The target is a histidine kinase from Pseudomonas; the sequence shown may be only one of its domains: MTSQRQDLSQQWLALLNDERALLLHAGQHHKKLVDEANALHRAQIINQAELGDLLEQADGALAYAVEALLDEGYGE
The binder is a nanobody, numbered sequentially along the chain shown, and its starting design is: QVQLVESGGGLVQAGGSLRLSCAASGYTSSIYYMGWYRQAPGKERELVAGIIISTGSTYYADSVKGRFTISRDNAKNTVYLQMNSLKPEDTAVYYCAAADYSTGYGGYWGQGTQVTVSS

The predicted pose of the binder on its target:
Amino acid sequence: MTSQRQDLSQQWLALLNDERALLLHAGQHHKKLVDEANALHRAQIINQAELGDLLEQADGALAYAVEALLDEGYGE
Amino acid sequence: QVQLVESGGGLVQAGGSLRLSCAASGYTSSIYYMGWYRQAPGKERELVAGIIISTGSTYYADSVKGRFTISRDNAKNTVYLQMNSLKPEDTAVYYCAAADYSTGYGGYWGQGTQVTVSS
Repeated sequence: MTSQRQDLSQQWLALLNDERALLLHAGQHHKKLVDEANALHRAQIINQAELGDLLEQADGALAYAVEALLDEGYGE
Repeated sequence: QVQLVESGGGLVQAGGSLRLSCAASGYTSSIYYMGWYRQAPGKERELVAGIIISTGSTYYADSVKGRFTISRDNAKNTVYLQMNSLKPEDTAVYYCAAADYSTGYGGYWGQGTQVTVSS
């Protein structure tokens, strides 16, 4: 449980920090972050408060990506 | 494949209010973000307010917090910007922007609507 929790949490954070994937397909990557966070919660790996924190981080990542994508210099 | 049409801009006295609307049409089911941006002459375009469609999360520039509110009609692909306590420094062209789930496509922009706040 603790080792599995640590591994799965690290995998989720690695997805969050995958800036290349985020900027390439921001909406799809955000959906994946949200779906995987909810899956961790359904499997009782994380609790409701932890889920809320992950979802807030996913939304922050999307907001960052949208700013970059709507900047004309990036949309080439 | 998505068209954005802004409306509601105009001339208003300082302290007044305006409500901007942005209607999205076309292939709108894939839109995951809509937002308002503004650009004053000689300045860079800046975020005013944004909303993530799937979660409802909202974001505001510090300069407009407490005065402006972004909202969405759940039954329509329309977002609004309620602008209260307007100041001359809010004078700008206001643009609606959207992003959709795509195989590599960027965002969509409206043509803009002028907001002029007189002192």
Structures and outcomes alike are computed, not measured: each verdict on binding reflects how a structure prediction model rates that variant's interface with the target.

## Trial 1: Tyr32, Thr103 and Tyr105

The first trial puts phenylalanine in place of Tyr32, asparagine in place of Thr103 and proline in place of Tyr105. Tyr32, in CDR1, rests against the target's Gly27 and Leu62. Thr103 and Tyr105, both in CDR3, have no steady contact with the target.

With these substitutions the binder is predicted to bind the target far less readily, so the starting design remains the best so far. The model does not settle on a placement for the variant, which leaves no new contacts to compare. Proline stiffens a backbone, and that may disturb CDR3, though the trial cannot separate the three changes.

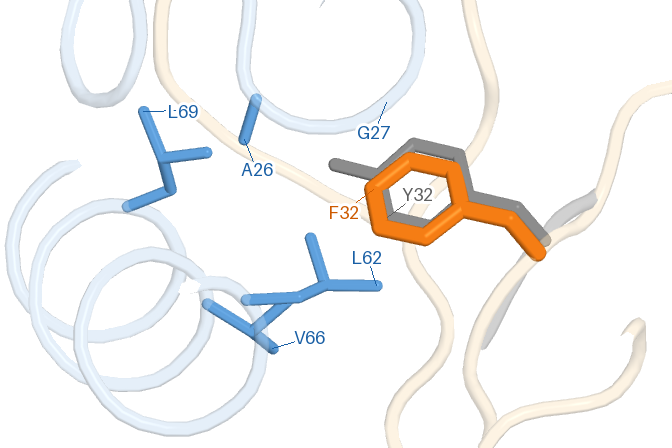
Phenylalanine (orange) in place of the binder's Tyr32 (gray), with the target's Ala26, Gly27, Leu62, Val66 and Leu69 in blue. Throughout, dashed lines are the polar contacts of just the one model drawn; some don't hold up in repeat predictions, and the text doesn't count them.

## Trial 2: Ser57 and Thr103

Here arginine takes the place of Ser57 and histidine the place of Thr103. Ser57, in CDR2, hydrogen-bonds to the target's Asp59; Thr103 again touches nothing steadily.

Relative to the best design so far, the pair is predicted to make a much poorer binder of the target, and the starting design is kept. No reliable docked arrangement emerges. Arginine's positive charge should suit Asp59, so charge does not explain the result; arginine's much greater size might.

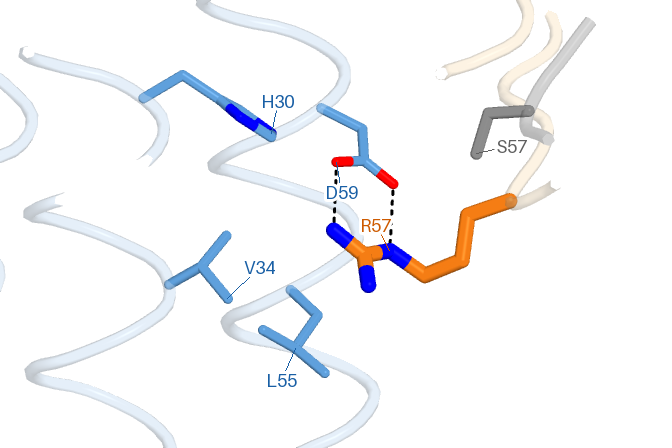
Arginine in place of the binder's Ser57, with the target's His30, Val34, Leu55 and Asp59.

## Trial 3: Ser57, Tyr59 and Tyr101

This trial combines threonine in place of Ser57, tryptophan in place of Tyr59 and methionine in place of Tyr101. Ser57 hydrogen-bonds to the target's Asp59. Tyr59, also in CDR2, uses its side chain to hydrogen-bond to the backbone of that same Asp59 and lies against Ala63. Tyr101, in CDR3, covers Gly27 and Gln28.

I'd call this combination a clear loser for binding the target, as far as the prediction goes; the starting design still leads. The variant's position on the target is left unresolved. Methionine lacks the aromatic ring of Tyr101, a possible contributor among three changes.

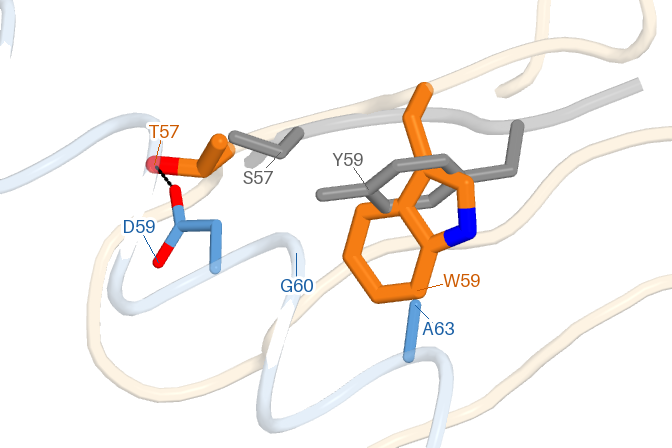
Tryptophan in place of the binder's Tyr59 and threonine in place of Ser57, with the target's Asp59, Gly60 and Ala63.

## Trial 4: Tyr32 and Ala98

Tryptophan now stands in place of Tyr32, and leucine in place of Ala98. Tyr32 lies on the target's Gly27 and Leu62, while Ala98, in CDR3, only grazes Leu70.

For this variant the predicted binding affinity declines sharply, and the starting design stays in front. The model offers no trustworthy pose. Both new side chains are larger than the old ones, so crowding is a reasonable suspicion, but either could be responsible.

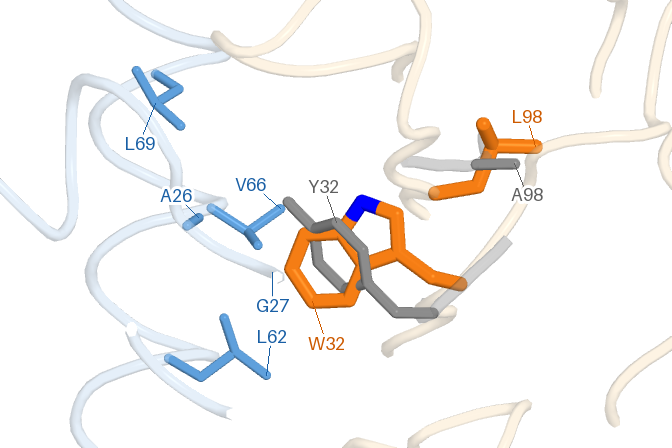
Tryptophan in place of the binder's Tyr32 and leucine in place of Ala98, with the target's Ala26, Gly27, Leu62, Val66 and Leu69.

## Trial 5: Ala97 and Tyr101

Methionine replaces Ala97 and histidine replaces Tyr101. Both positions are in CDR3: Ala97 sits against the target's Leu70, and Tyr101 against Gly27 and Gln28.

If the two are introduced, the predicted verdict for binding is severe impairment, and the starting design is retained. Again the interface cannot be placed with confidence. Methionine is hydrophobic, as a neighbor of Leu70 should be, but it is far bulkier than alanine, which may be the difficulty.

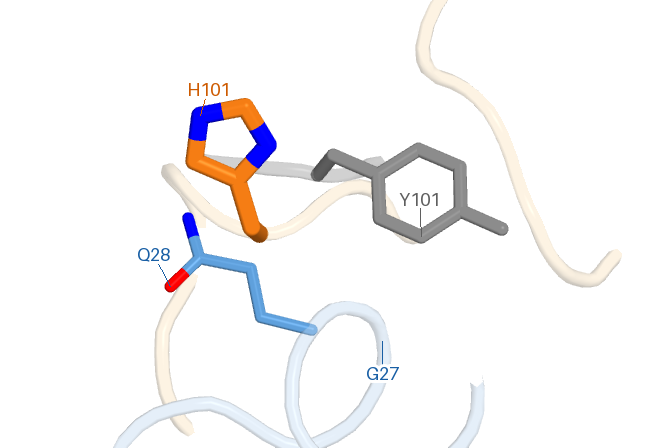
Histidine in place of the binder's Tyr101, laid onto the earlier design's pose, with the target's Gly27 and Gln28.

## Trial 6: Ala98 and Tyr101

Lysine goes in place of Ala98 and phenylalanine in place of Tyr101. Ala98 only brushes the target's Leu70; Tyr101 covers Gly27 and Gln28.

The binder carrying both is predicted to bind the target much less readily, so the starting design is unchanged. Its contacts are undetermined. Phenylalanine keeps the ring and loses only the hydroxyl, whereas lysine brings a charge close to hydrophobic Leu70; the lysine may therefore be the costlier change, though this is not isolated.

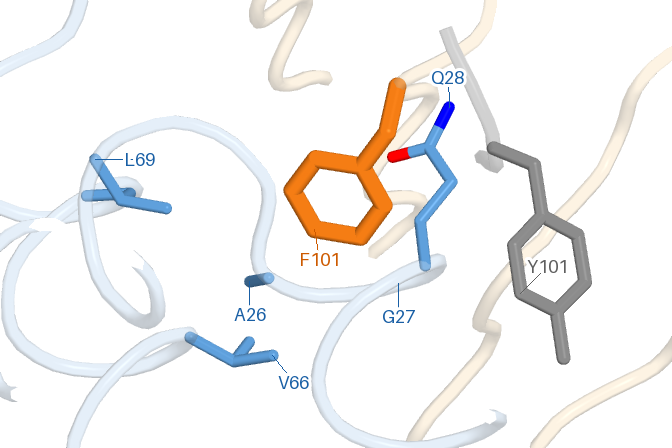
Phenylalanine in place of the binder's Tyr101, with the target's Ala26, Gly27, Gln28, Val66 and Leu69.

## Trial 7: Tyr33 and Ser57

Valine takes the place of Tyr33 and alanine the place of Ser57. Tyr33, in CDR1, lies across the target's Val66 and Leu70; Ser57 hydrogen-bonds to Asp59.

Relative to the best design so far, this is predicted to be a far poorer binder of the target, and the starting design holds. No dependable interface is modelled. Valine is hydrophobic but much smaller than tyrosine, so it probably covers less of Val66 and Leu70.

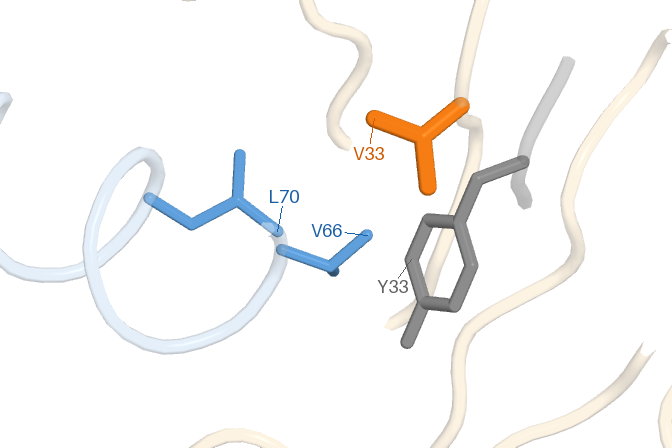
Valine in place of the binder's Tyr33, with the target's Val66 and Leu70.

## Trial 8: Tyr32 and Tyr59

Asparagine replaces Tyr32 and arginine replaces Tyr59. Tyr32 rests on the target's Gly27 and Leu62. Tyr59 hydrogen-bonds to the backbone of Asp59 and lies against Ala63.

I'd call this pair a loser for binding the target on the model's evidence, by a plain margin, and the starting design is kept. The new side chains have no settled location. Asparagine is polar and has no ring, which likely suits Leu62 poorly.

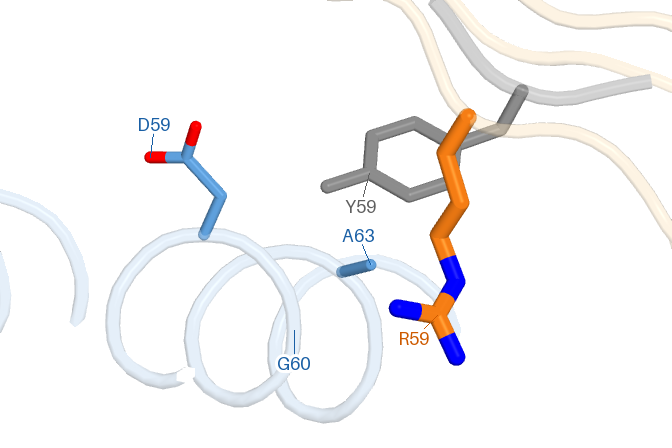
Arginine in place of the binder's Tyr59, with the target's Asp59, Gly60 and Ala63.

## Trial 9: Ser54 and Tyr101

Histidine stands in place of Ser54 and serine in place of Tyr101. Ser54, in CDR2, makes only marginal contact with the target's His30, while Tyr101 covers Gly27 and Gln28.

The predicted binding affinity of this variant declines heavily, and the starting design remains the best so far. Its pose is too uncertain to read. Serine is too small to replace the broad surface of tyrosine, a likely part of the loss.

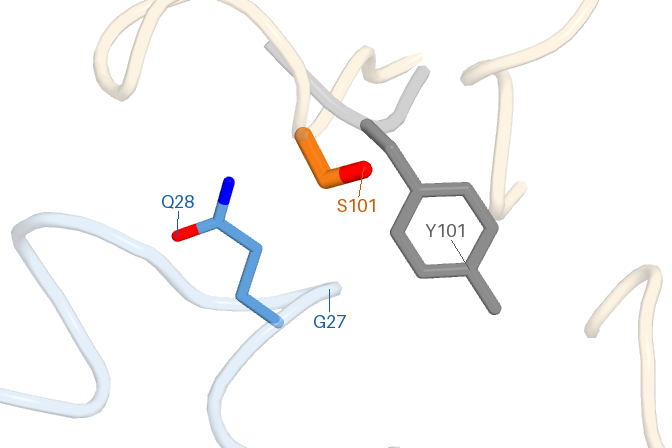
Serine in place of the binder's Tyr101, with the target's Gly27 and Gln28.

## Trial 10: Tyr32, Ser54 and Thr103

Phenylalanine replaces Tyr32, leucine replaces Ser54 and asparagine replaces Thr103. Tyr32 lies on the target's Gly27 and Leu62, Ser54 scarcely reaches His30, and Thr103 has no steady contact.

If all three are introduced, the predicted verdict for binding is a large improvement, and this variant becomes the best design so far. Phe32 keeps both of its predecessor's contacts, and Asn103 still touches nothing steadily. Leu54 now lies against His30, Lys31 and Val34. Elsewhere, the binder's Leu47 loses its contact with Glu67, and Tyr59 its hydrogen bond to the backbone of Asp59. The added hydrophobic contact from Leu54 is the likeliest source of the gain, but the three changes arrive together.

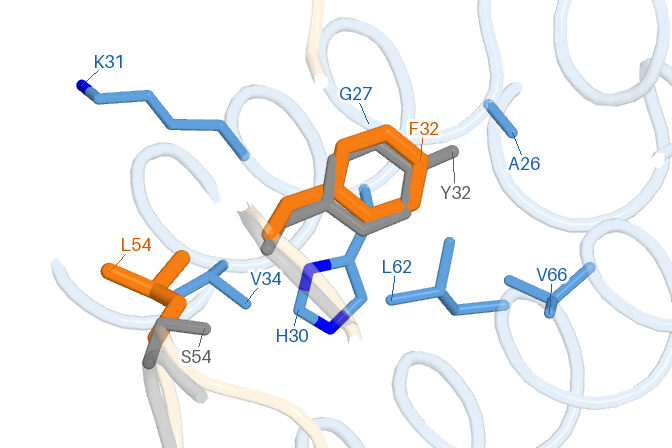
Phenylalanine in place of the binder's Tyr32 and leucine in place of Ser54, with the target's Ala26, Gly27, His30, Lys31, Val34, Leu62 and Val66.

## Trial 11: Met34, Ser57 and Asn103

Valine goes in place of Met34, glycine in place of Ser57 and isoleucine in place of Asn103. Met34, in CDR1, and Asn103 have no steady contact with the target. Ser57 hydrogen-bonds to Asp59 and lies against it.

The altered binder is predicted to bind the target about as before, so the design from trial 10 stays the best. Gly57 keeps only a faint contact with Asp59, and the other two positions remain out of steady contact. The lost hydrogen bond seems either dispensable or offset by the other changes.

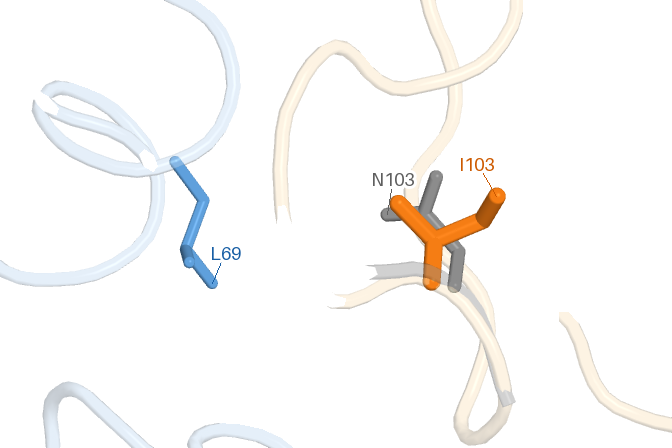
Isoleucine in place of the binder's Asn103, with the target's Leu69.

## Trial 12: Phe32 and Leu54

Valine replaces Phe32 and tryptophan replaces Leu54. Phe32 covers the target's Gly27 and Leu62; Leu54 covers His30, Lys31 and Val34.

Relative to the best design so far, the pair is predicted to make a much poorer binder of the target, and the trial 10 design is kept. The model cannot fix the variant in place. Valine loses the aromatic ring at position 32 and tryptophan adds bulk at 54; either may contribute.

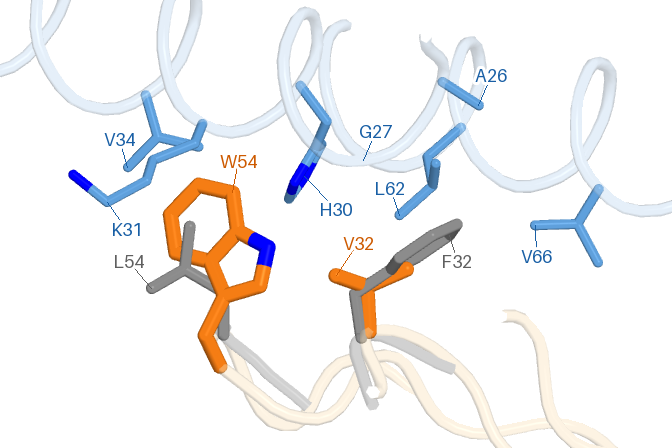
Tryptophan in place of the binder's Leu54 and valine in place of Phe32, laid onto the earlier design's pose, with the target's Ala26, Gly27, His30, Lys31, Val34, Leu62 and Val66.

## Trial 13: Phe32 and Ile52

Histidine takes the place of Phe32 and arginine the place of Ile52. Phe32 lies on the target's Gly27 and Leu62. Ile52, in CDR2, lies against Asp59 and Leu62.

I'd call this a heavy loser for binding the target, by prediction, and the trial 10 design still leads. No firm contacts can be assigned. Both replacements are more polar than the residues they displace, which probably suits Leu62 badly, even though arginine could attract Asp59.

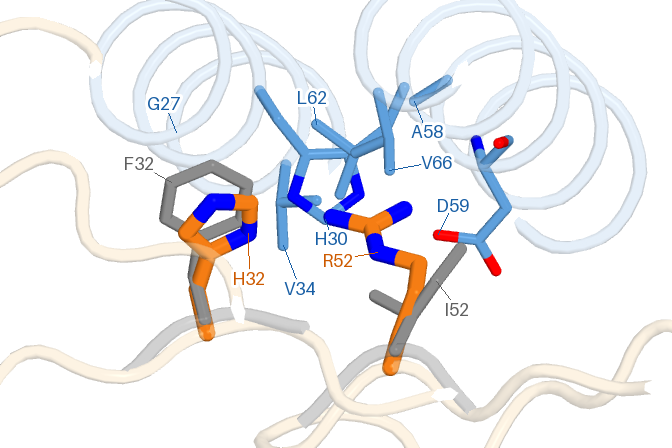
Arginine in place of the binder's Ile52 and histidine in place of Phe32, laid onto the earlier design's pose, with the target's Gly27, His30, Val34, Ala58, Asp59, Leu62 and Val66.

## Trial 14: Tyr33, Ser57 and Tyr101

Glycine replaces Tyr33, glutamate replaces Ser57 and isoleucine replaces Tyr101. In the current best design Tyr33 lies on the target's Val66, Ser57 hydrogen-bonds to Asp59, and Tyr101 covers Gly27 and Gln28.

The predicted binding affinity declines steeply for this variant, leaving the trial 10 design in place. Its interface is unresolved. Glutamate brings a negative charge towards the negative Asp59, so repulsion is one plausible cause, alongside the loss of two tyrosines.

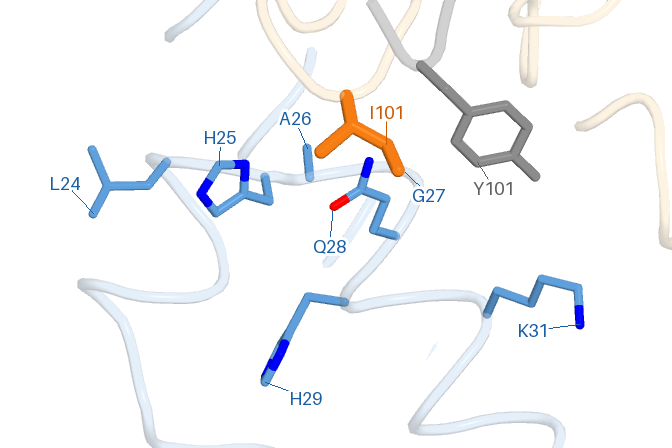
Isoleucine in place of the binder's Tyr101, laid onto the earlier design's pose, with the target's Leu24, His25, Ala26, Gly27, Gln28, His29 and Lys31.

## Trial 15: Tyr33, Ser57 and Tyr59

Arginine stands in place of Tyr33, threonine in place of Ser57 and histidine in place of Tyr59. Tyr33 lies on the target's Val66, Ser57 hydrogen-bonds to Asp59, and Tyr59 lies against Ala63.

If these are introduced, the predicted verdict for binding is marked impairment, and the trial 10 design is retained. Where the new residues would sit remains unclear. Arginine sets a charge beside hydrophobic Val66, a probable but unisolated cost.

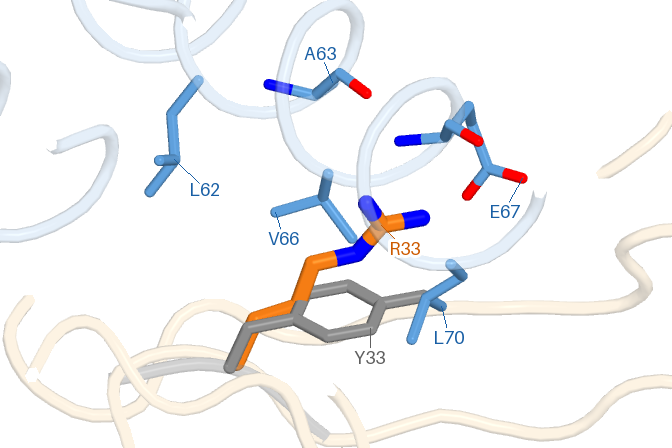
Arginine in place of the binder's Tyr33, laid onto the earlier design's pose, with the target's Leu62, Ala63, Val66, Glu67 and Leu70.

## Trial 16: Asn103 and Gly107

Serine replaces Asn103 and leucine replaces Gly107. Asn103 has no steady contact; Gly107, also in CDR3, comes only lightly near the target's Leu69 and Leu70.

The binder with both substitutions is predicted to bind the target much less readily, so the trial 10 design stands. No convincing pose is found. Leucine is hydrophobic like its neighbors, so polarity is not the obvious problem; the bulk it adds where glycine had no side chain may be.

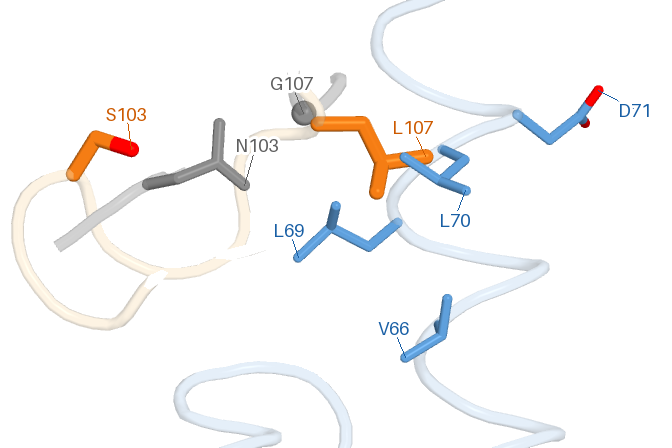
Leucine in place of the binder's Gly107 and serine in place of Asn103, laid onto the earlier design's pose, with the target's Val66, Leu69, Leu70 and Asp71.

## Trial 17: Phe32, Ser57 and Tyr105

Leucine goes in place of Phe32, lysine in place of Ser57 and arginine in place of Tyr105. Phe32 covers the target's Gly27 and Leu62, Ser57 hydrogen-bonds to Asp59, and Tyr105 lightly meets Glu76.

Relative to the best design so far, this is predicted to be a far poorer binder of the target, and nothing is carried forward. The model commits to no arrangement. The two new positive charges approach negative residues, so charge offers no ready explanation; the lost aromatic ring at position 32 may matter more.

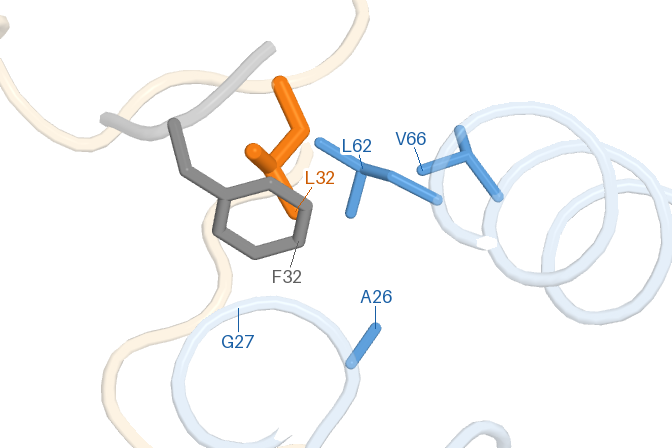
Leucine in place of the binder's Phe32, with the target's Ala26, Gly27, Leu62 and Val66.

## Trial 18: Leu54, Tyr101 and Asn103

Valine replaces Leu54, serine replaces Tyr101 and a second serine replaces Asn103. Leu54 lies against the target's His30, Lys31 and Val34, Tyr101 covers Gly27 and Gln28, and Asn103 touches nothing steadily.

I'd call this trio a strong loser for binding the target, in the model's estimate, and the trial 10 design remains the best so far. Its contacts cannot be read. Valine and serine are both smaller than the residues they replace at 54 and 101, so lost coverage is the likely theme.

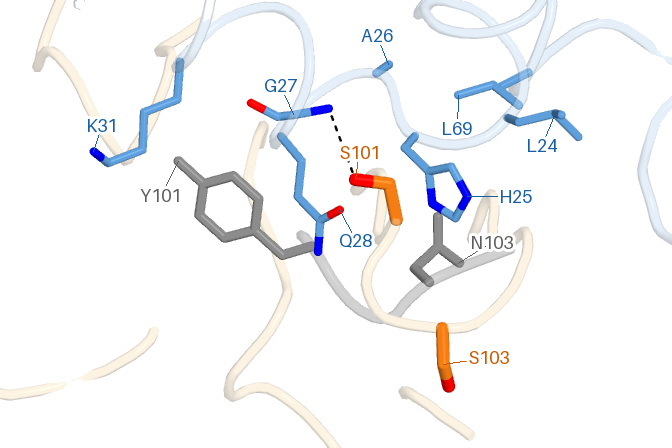
Serine in place of the binder's Tyr101 and serine in place of Asn103, with the target's Leu24, His25, Ala26, Gly27, Gln28, Lys31 and Leu69.

## Trial 19: Ser29 and Ser57

Aspartate takes the place of Ser29 and glycine the place of Ser57. Ser29, in CDR1, has no steady contact with the target; Ser57 hydrogen-bonds to Asp59 and lies against it.

For this variant the predicted binding affinity improves by a plain margin, and it becomes the new best design. Asp29 still makes no steady contact, and Gly57 only skims Asp59. The contacts therefore do not explain the gain.

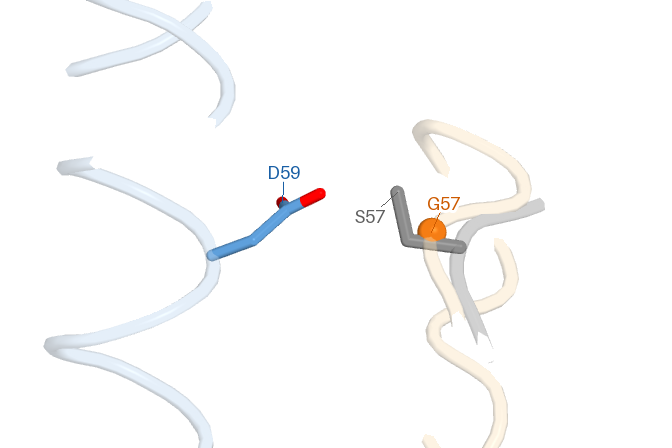
Glycine in place of the binder's Ser57, with the target's Asp59.

## What this target wants from a binder

The design from trial 19 is the best overall, and its predicted interface is confident. Its sequence is: QVQLVESGGGLVQAGGSLRLSCAASGYTDSIFYMGWYRQAPGKERELVAGIIILTGGTYYADSVKGRFTISRDNAKNTVYLQMNSLKPEDTAVYYCAAADYSNGYGGYWGQGTQVTVSS

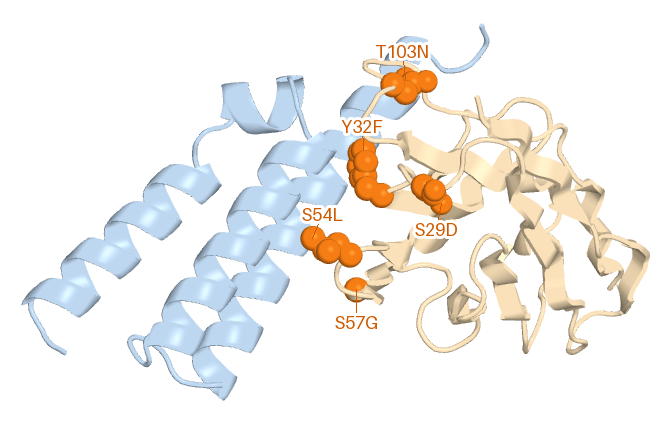
The whole final complex, with the target in pale blue, the binder in pale orange and the side chains that differ from the start as orange spheres.

The predictions favor a mostly hydrophobic and aromatic surface laid on the target's helices, with polar contacts around it. At position 32, an aromatic residue of moderate size fits Gly27 and Leu62: tyrosine and phenylalanine both serve, while tryptophan, histidine, asparagine, valine and leucine appear only in losing combinations. At 54, leucine covers His30, Lys31 and Val34; histidine, tryptophan and valine all fared badly, though never alone.

Tyrosine is worth keeping at 33 for Val66, at 59 for Ala63 and at 101 for Gly27 and Gln28, since every replacement tried there lost, always in company. Isoleucine at 52 suits Leu62 and Asp59, and its one replacement, arginine, also lost in company.

Polar partners complete the final interface. Thr55 hydrogen-bonds to Asp59 and Tyr37 to Glu67, Arg45 forms a salt bridge with Asp71, and the backbones of Gly106 and Leu69 hydrogen-bond to each other. None of these four binder positions was varied, so their importance is inferred from contacts alone.

Position 57 is a caution against counting hydrogen bonds. Glycine gives up the one to Asp59, yet appears in a neutral trial and in a winning one, whereas arginine, lysine, glutamate, threonine and alanine appear only in losing combinations. The benefit of trial 19 may owe something to Asp29, but no trial tests it alone.

What the predictions advise against, with the doubt that combined changes impose, is charge beside Val66 or Leu62, shrinking the tyrosines, and added bulk at 97, 98 and 107, where small residues lie near Leu69 or Leu70.